# Side-chain replacements in a nanobody designed against a Tdi1 domain protein

The starting design was a 119-residue nanobody (VHH), modelled with its CDR2 and CDR3 loops against a T6SS immunity protein Tdi1 C-terminal domain-containing protein from Planctomycetia. All structures and effects reported here were computed, not measured.

Target sequence: MEITLNDLTINPEGIDIDELLNDWAWAMPEPMRPVLLTALGDLFAQGESGAVYFIDVIEGDIRPVAEDGSTFEELLSDTEFVTDHLFPARVVELRDAGIELEANQVYSHQQPLVLGGSDELENYETSEVSVYISILGQIHEQVKDLPEGTVISDVEIEDIE

Starting design: QLQLVESGGGLVQPGGSLRLSCEASGFTFSSSANYWYRQAPGKQRELVALIHDRGPVDLADSVKGRFTISRDNAKNTVYLQMNSLRPEDTAIYYCVTRLNSGKGGPDYWGKGTPVTVSS

Predicted complex (target, then binder):
């Protein structure tokens, strides 16, 4: 099975890029704009500083990966960088299980890991990328302030969607 | 390189308490989750507790109300407080960190710390 960078990313056509990260503003070190959307629902965004960040929507983490866009573009040719951020093996596994992406869709968990979902293939589905990114931003914002040790069964997530 | 070192295991009577610690070193946390697993002789390994970097915790049904997981980020340490211990809790307890959780990232396992609950 052959997989390419196009198989690991999604086409942003039809997606309101300017609104995509509204529910992630609480986590941003600076204002930023998406530059690449991945098949697993993560993304890269460029800040006003020129730095490129990786936004891990599953873990709710944002971290810098390149000092500017040209460095980022070079990294997309680096096999190790692609493996470590686009996870081609997981994407192949999901395709082999018969889960196919349609336009503007990403692979998603039926139950978010942060809320107790498993990382098993049975907990995967597809979702519209804008809805998925928004929902996870809202969930992570709500759980970040919970008292340490709050048990998932006691968590109530409010007003998603 | 990342190392996970568990401590705090030992022999304890039923109804007693132990506090396990898992200290990470040589590690820069990014997109990680921390787990406690246990394995009793002749049984499959089972998840006991989970804590996300920014999320709530999850506990196995068999330990809810008796065990607590917590983390001290300043010390790069995860804890498992075990109260009201029962003989069924006897096992080797493993600390695990999964990088890039939910995406097939690598697991780092400690060597384990034995816990024996016996009269």
């Amino acid at each position: 099975m052959e997989i390419t960078l196009n198989d690991l990313t999604i086409n942003p056509e039809g997606i309101d890029i300017d609104e995509l990260l509204n529910d992630w503003a609480w986590a941003m070190p600076e204002p930023m704009r998406p530059v690449l959307l991945t098949a697993l629902g993560d993304l890269f965004a460029q800040g006003e500083s020129g730095a490129v960040y990786f936004i891990d929507v599953i873990e709710g983490d944002i971290r810098p990966v390149a000092e500017d866009g040209s460095t980022f573009e070079e990294l997309l040719s680096d096999t190790e960088f692609v493996t470590d951020h686009l996870f081609p093996a997981r994407v192949v596994e999901l395709r082999d299980a018969g889960i196919e992406l349609e336009a503007n869709q990403v692979y998603s968990h039926q139950q978010p890991l942060v809320l107790g979902g498993s990382d098993e293939l049975e907990n995967y589905e597809t979702s519209e990328v804008s809805v998925y990114i928004s929902i996870l931003g809202q969930i992570h914002e709500q759980v970040k302030d919970l008292p340490e040790g709050t048990v998932i069964s006691d968590v109530e997530i409010e007003d998603i969607e | 390189q990342l190392q996970l070192v568990e401590s705090g295991g030992g022999l304890v009577q039923p109804g007693g308490s132990l506090r396990l610690s898992c200290e990470a070193s040589g590690f820069t946390f990014s997109s990680s989750a921390n787990y406690w697993y246990r394995q009793a002789p002749g049984k499959q390994r089972e998840l006991v507790a989970l804590i996300h970097d920014r999320g709530p915790v999850d506990l196995a049904d068999s330990v809810k109300g008796r065990f607590t997981i917590s983390r001290d980020n300043a010390k790069n340490t995860v804890y498992l407080q075990m109260n009201s211990l029962r003989p069924e809790d006897t096992a080797i307890y493993y600390c695990v960190t999964r990088l890039n959780s939910g995406k097939g990232g690598p697991d780092y396992w400690g060597k384990g710390t034995p816990v024996t609950v016996s009269s």

Numbering is sequential along each chain and follows no antibody scheme. In CDR2, binder Val57 formed backbone hydrogen bonds with target Thr150 and Ile152, while binder His52, Arg54, Pro56 and Asp58 added further contacts. In CDR3, binder Lys103 formed salt bridges with target Asp42 and Asp56, Asn100 lay against target Phe87, and the Gly102 backbone bonded to target Tyr124. Each variant was made from the best design so far, called the template.

1. R54G, in CDR2, was predicted to weaken binding. Binder Arg54 had hydrogen-bonded to the backbone of target Gly60, and the variant could not be placed reliably on the target. Glycine removes the side chain and loosens the loop, either of which may have contributed.

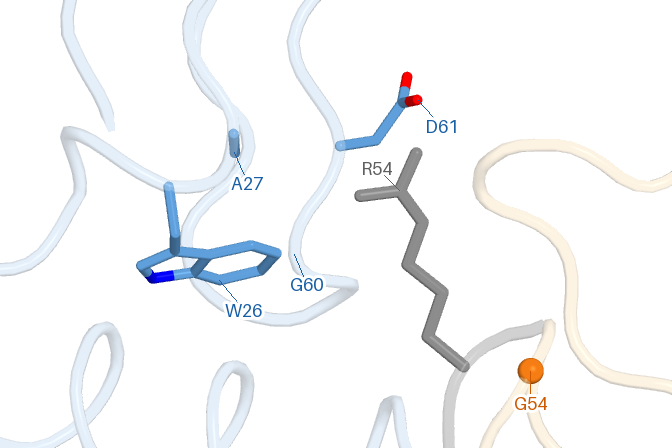
R54G overlaid on the template pose, with the old side chain in gray, the new residue in orange and target Trp26, Ala27, Gly60 and Asp61 in blue. Here and below, any dashes link polar atoms that lie close in one sampled model; some don't hold up in repeat predictions, and the text doesn't count them.

2. S30N in CDR1, together with K103I in CDR3, lowered predicted affinity. Binder Ser30 had made no consistent contact, whereas Lys103 had paired with target Asp42 and Asp56. No dependable pose emerged. Loss of the positive charge was the likelier cause, although the replacements were not separated.

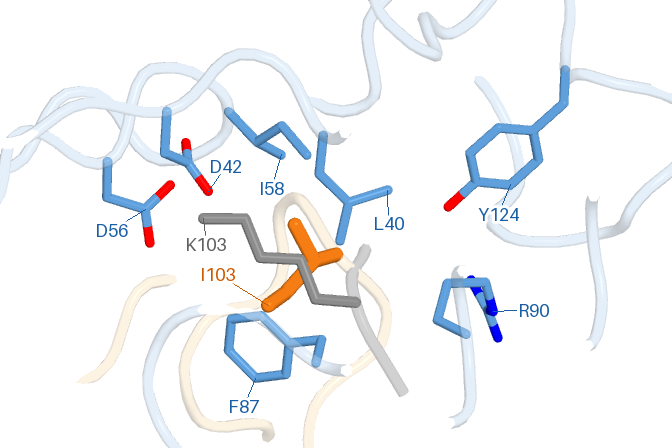
K103I overlaid on the template pose, near target Asp42, Asp56, Ile58 and Phe87.

3. With K103L alone, predicted binding was weaker, and the binder's position became uncertain. Leucine could in principle mimic the lysine's hydrocarbon stem against target Ile58 and Phe87, but it offers no charge to the neighboring aspartates. Hydrophobic contact alone appeared insufficient here.

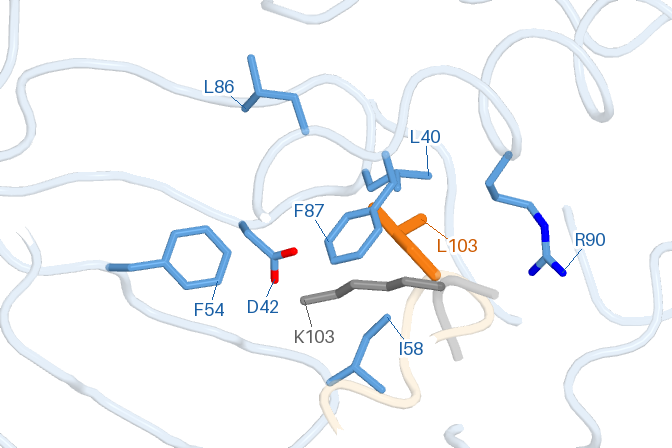
K103L overlaid on the template pose, near target Asp42, Phe54, Ile58 and Phe87.

4. G55M, in CDR2, was expected to reduce affinity. Binder Gly55 had only grazed target Val114, and the variant had no well-defined binding mode. Methionine may have crowded the target or disfavored a loop shape accessible to glycine.

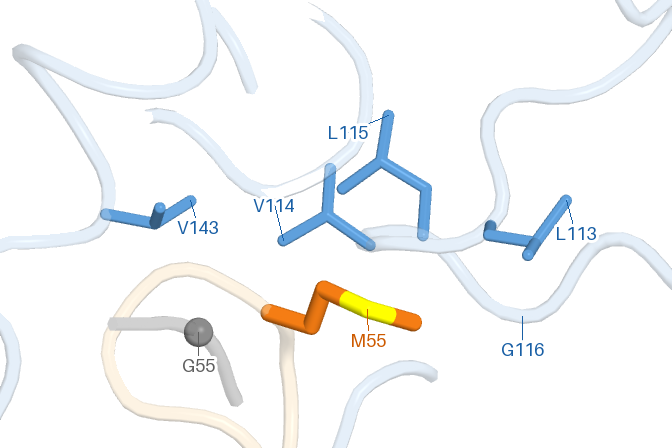
G55M overlaid on the template pose, near target Leu113, Val114 and Val143.

5. K103N was predicted to weaken binding. The complex was too uncertain to assign new contacts. Asparagine is polar, but it is short and neutral and cannot reproduce the salt bridges to target Asp42 and Asp56. Together with the isoleucine and leucine variants, this pointed to a need for a long, positively charged side chain.

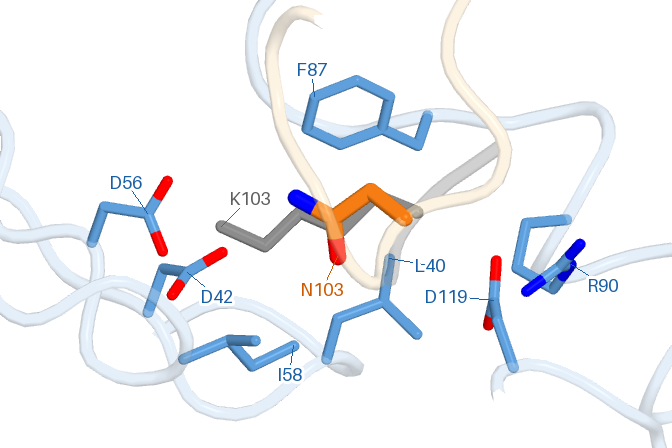
K103N overlaid on the template pose, near target Asp42, Asp56, Ile58 and Phe87.

6. Combining H52A and R54F in CDR2 gave lower predicted affinity. Binder His52 had rested against target Leu113 and Val114 and bonded to the Leu113 backbone, while Arg54 had bonded to target Gly60. Neither new side chain can form such hydrogen bonds, but without a reliable pose or separate tests, neither could be singled out.

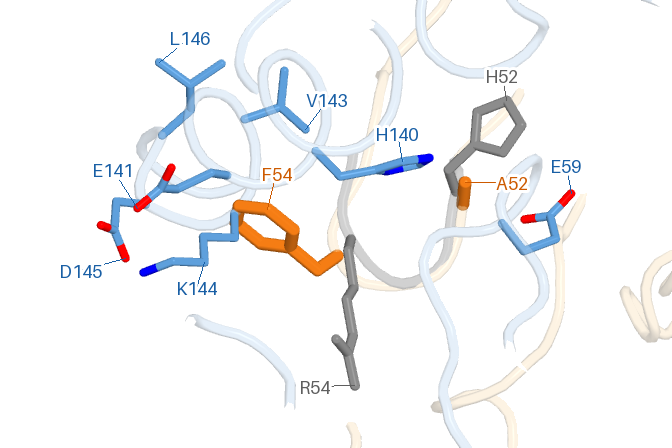
H52A and R54F overlaid on the template pose, with target Glu59, His140, Val143 and Lys144.

7. H52L was predicted to strengthen binding, and this variant became the template. Binder Leu52 gave up the hydrogen bond to target Leu113, kept contact with Val114 and reached Ile152, aliphatic partners that plausibly suited leucine. Elsewhere, binder Asp58 gained a hydrogen bond to target Ser153, framework Arg71 a salt bridge to target Glu148, and CDR3 Arg98 a salt bridge to target Glu120. The benefit may therefore have come partly from a wider adjustment of the interface.

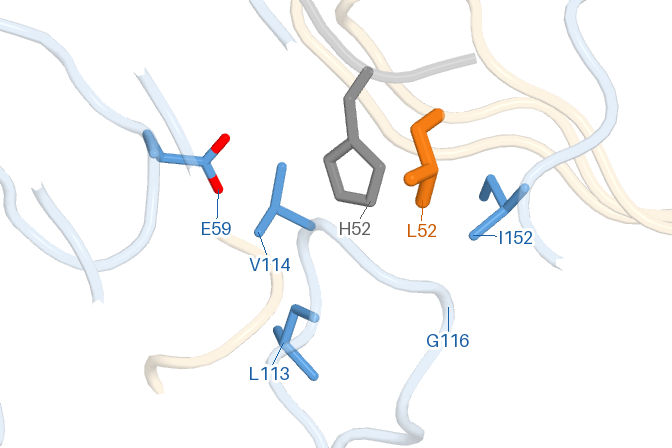
H52L with target Leu113, Val114 and Ile152.

8. After V57H, in CDR2, predicted binding was far weaker. Binder Val57 had lain against target Gly149 and Val151 while pairing its backbone with Thr150 and Ile152, and the variant found no convincing placement. Valine favors an extended backbone, so the larger, more polar histidine may have disturbed this strand-like pairing.

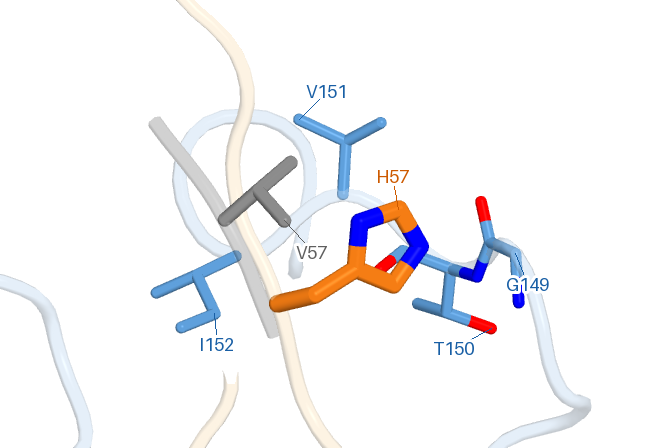
V57H with target Gly149, Thr150, Val151 and Ile152.

9. G102N and G104A, both in CDR3, were together expected to reduce affinity greatly. In the template, the backbone of binder Gly102 bonded to target Asp119, and Gly104 lightly brushed target Arg90 and Asp119. The variant's pose was unresolved. These glycines flank Lys103, and adding side chains may have distorted the turn that presents it.

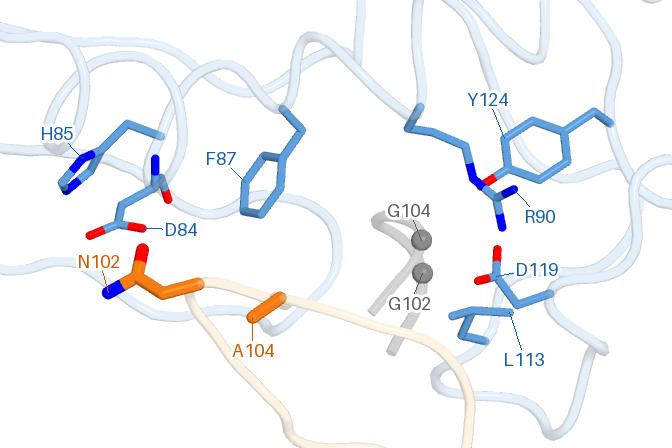
G102N and G104A overlaid on the template pose, near target Phe87, Arg90, Asp119 and Tyr124.

10. For R54K with G102Y, predicted affinity was lower. Binder Arg54 had bonded to the backbones of target Glu59 and Gly60, whereas lysine made only marginal contact with Glu59. Binder Tyr102 lost the glycine's bond to target Asp119 and scarcely reached Phe87. Either loss could have mattered, and keeping the charge at position 54 did not preserve its hydrogen bonds in this variant.

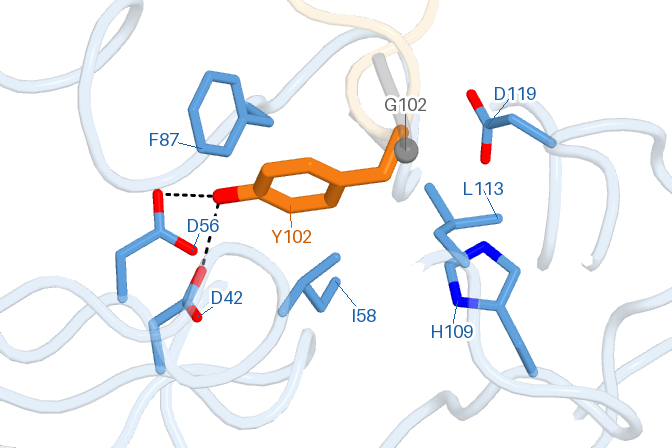
G102Y with target Phe87, His109, Leu113 and Asp119.

11. D58N in CDR2 and R98H in CDR3 were jointly predicted to weaken binding sharply. Binder Asp58 had bonded to target Ser153 and Arg98 had paired with target Glu120, but the variant's contacts could not be established. Histidine is shorter than arginine and mostly neutral, so a lost salt bridge was one plausible cause.

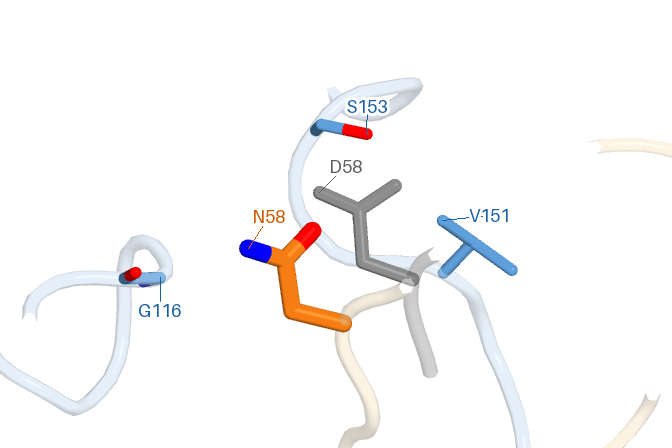
D58N with target Gly116, Val151 and Ser153.

12. A33N, in CDR1, left predicted affinity essentially unchanged and was not carried forward. Neither side chain made a persistent target contact. The hydrogen bond from binder Asp58 to target Ser153 disappeared without evident cost, suggesting that it contributed little.

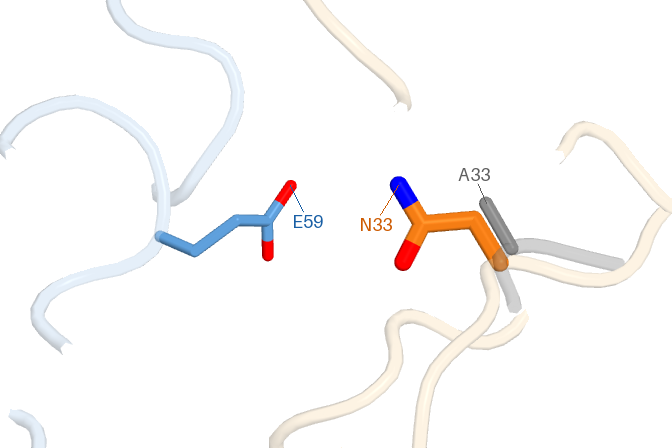
A33N with target Glu59.

13. With D53A in CDR2 and R98Y in CDR3, predicted affinity was much lower. Binder Asp53 had sat near the like-charged target Glu59, so alanine might have eased repulsion, but tyrosine could not replace the salt bridge from binder Arg98 to target Glu120. No trustworthy pose was obtained. Both variants lacking Arg98 fared far worse, which implicated it without isolating it.

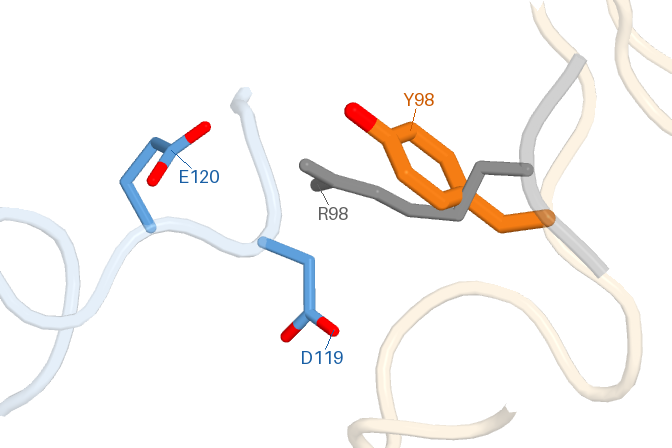
R98Y with target Asp119 and Glu120.

14. P56L, in CDR2, was expected to enhance affinity and joined H52L in the template. Binder Pro56 had contacted target Ile152, and leucine extended the contact to Leu146 and Thr150, probably filling this largely hydrophobic patch more completely. Binder Arg71 also settled against target Glu148, and the Lys103 backbone bonded to target Asp119, while the bond from binder Asp58 to target Ser153 was lost.

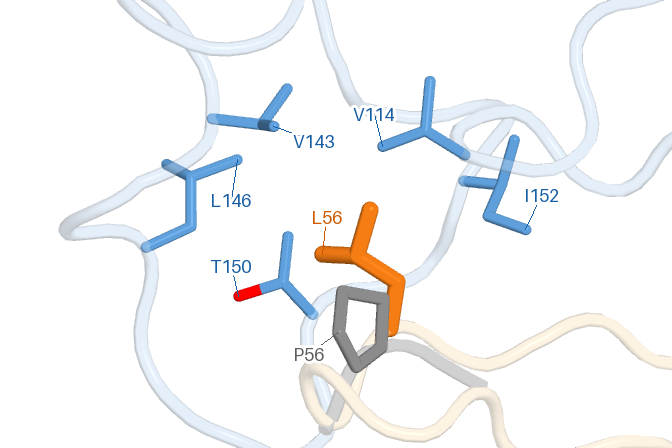
P56L with target Val143, Leu146, Thr150 and Ile152.

15. With L52N and D53K together in CDR2, predicted binding was stronger, and both were kept. Binder Asn52 exchanged the leucine's contacts with target Val114 and Ile152 for a hydrogen bond to the Val114 backbone. Binder Lys53 lay against target Glu59, replacing a like charge with an opposite one, although no salt bridge was modelled. Binder Ile51 and Arg54 gained contacts with target Glu148 and Val114, respectively, and the Lys103 backbone lost its bond to target Asp119. Relief of repulsion and the new hydrogen bond were both plausible contributors, but their shares were unknown.

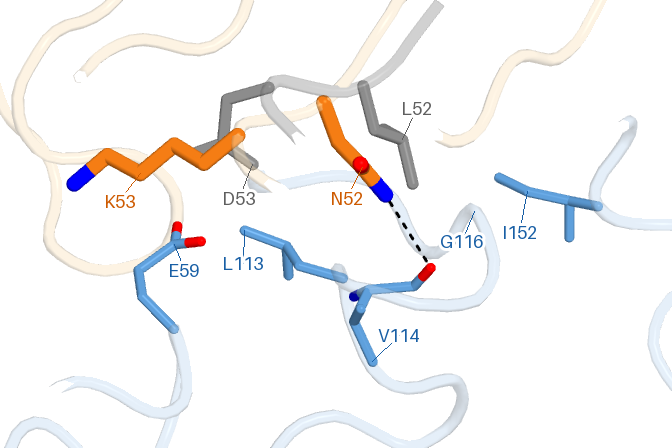
L52N and D53K with target Glu59, Leu113, Val114 and Ile152.

Variant 15 ranked best overall. It differed from the starting design by H52N, D53K and P56L, its predicted binding was far stronger, and its interface was modelled with confidence.

Final design: QLQLVESGGGLVQPGGSLRLSCEASGFTFSSSANYWYRQAPGKQRELVALINKRGLVDLADSVKGRFTISRDNAKNTVYLQMNSLRPEDTAIYYCVTRLNSGKGGPDYWGKGTPVTVSS

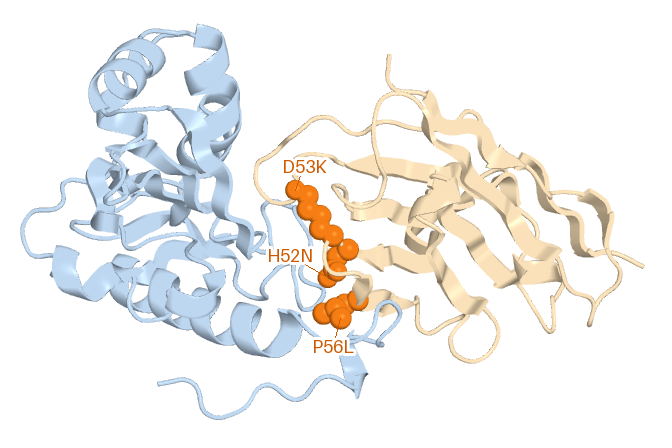
The whole final complex, with the target in pale blue, the binder in pale orange and the side chains that differ from the start as orange spheres.

The predictions favored a binder that engaged this target mainly through CDR2 and CDR3. In CDR2, they favored Val57 for backbone pairing with target Thr150 and Ile152, a hydrophobic leucine at 56 against target Val143, Leu146 and Ile152, and Arg54 for hydrogen bonding to the target Gly60 backbone. Binder position 52 accepted either leucine for packing or, alongside Lys53, asparagine for a hydrogen bond.

They also favored long, positive side chains opposite the target's acidic residues: binder Lys103 at target Asp42 and Asp56 most clearly and, on less direct evidence, Arg98 at Asp119 or Glu120, Arg71 at Glu148 and Lys53 beside Glu59. The changes to avoid, by these predictions, were neutral residues at binder position 103, glycine at 54, histidine at 57 and added bulk at Gly55. Replacing Arg98 or the glycines flanking Lys103 was also disfavored, although these were tested only in combinations.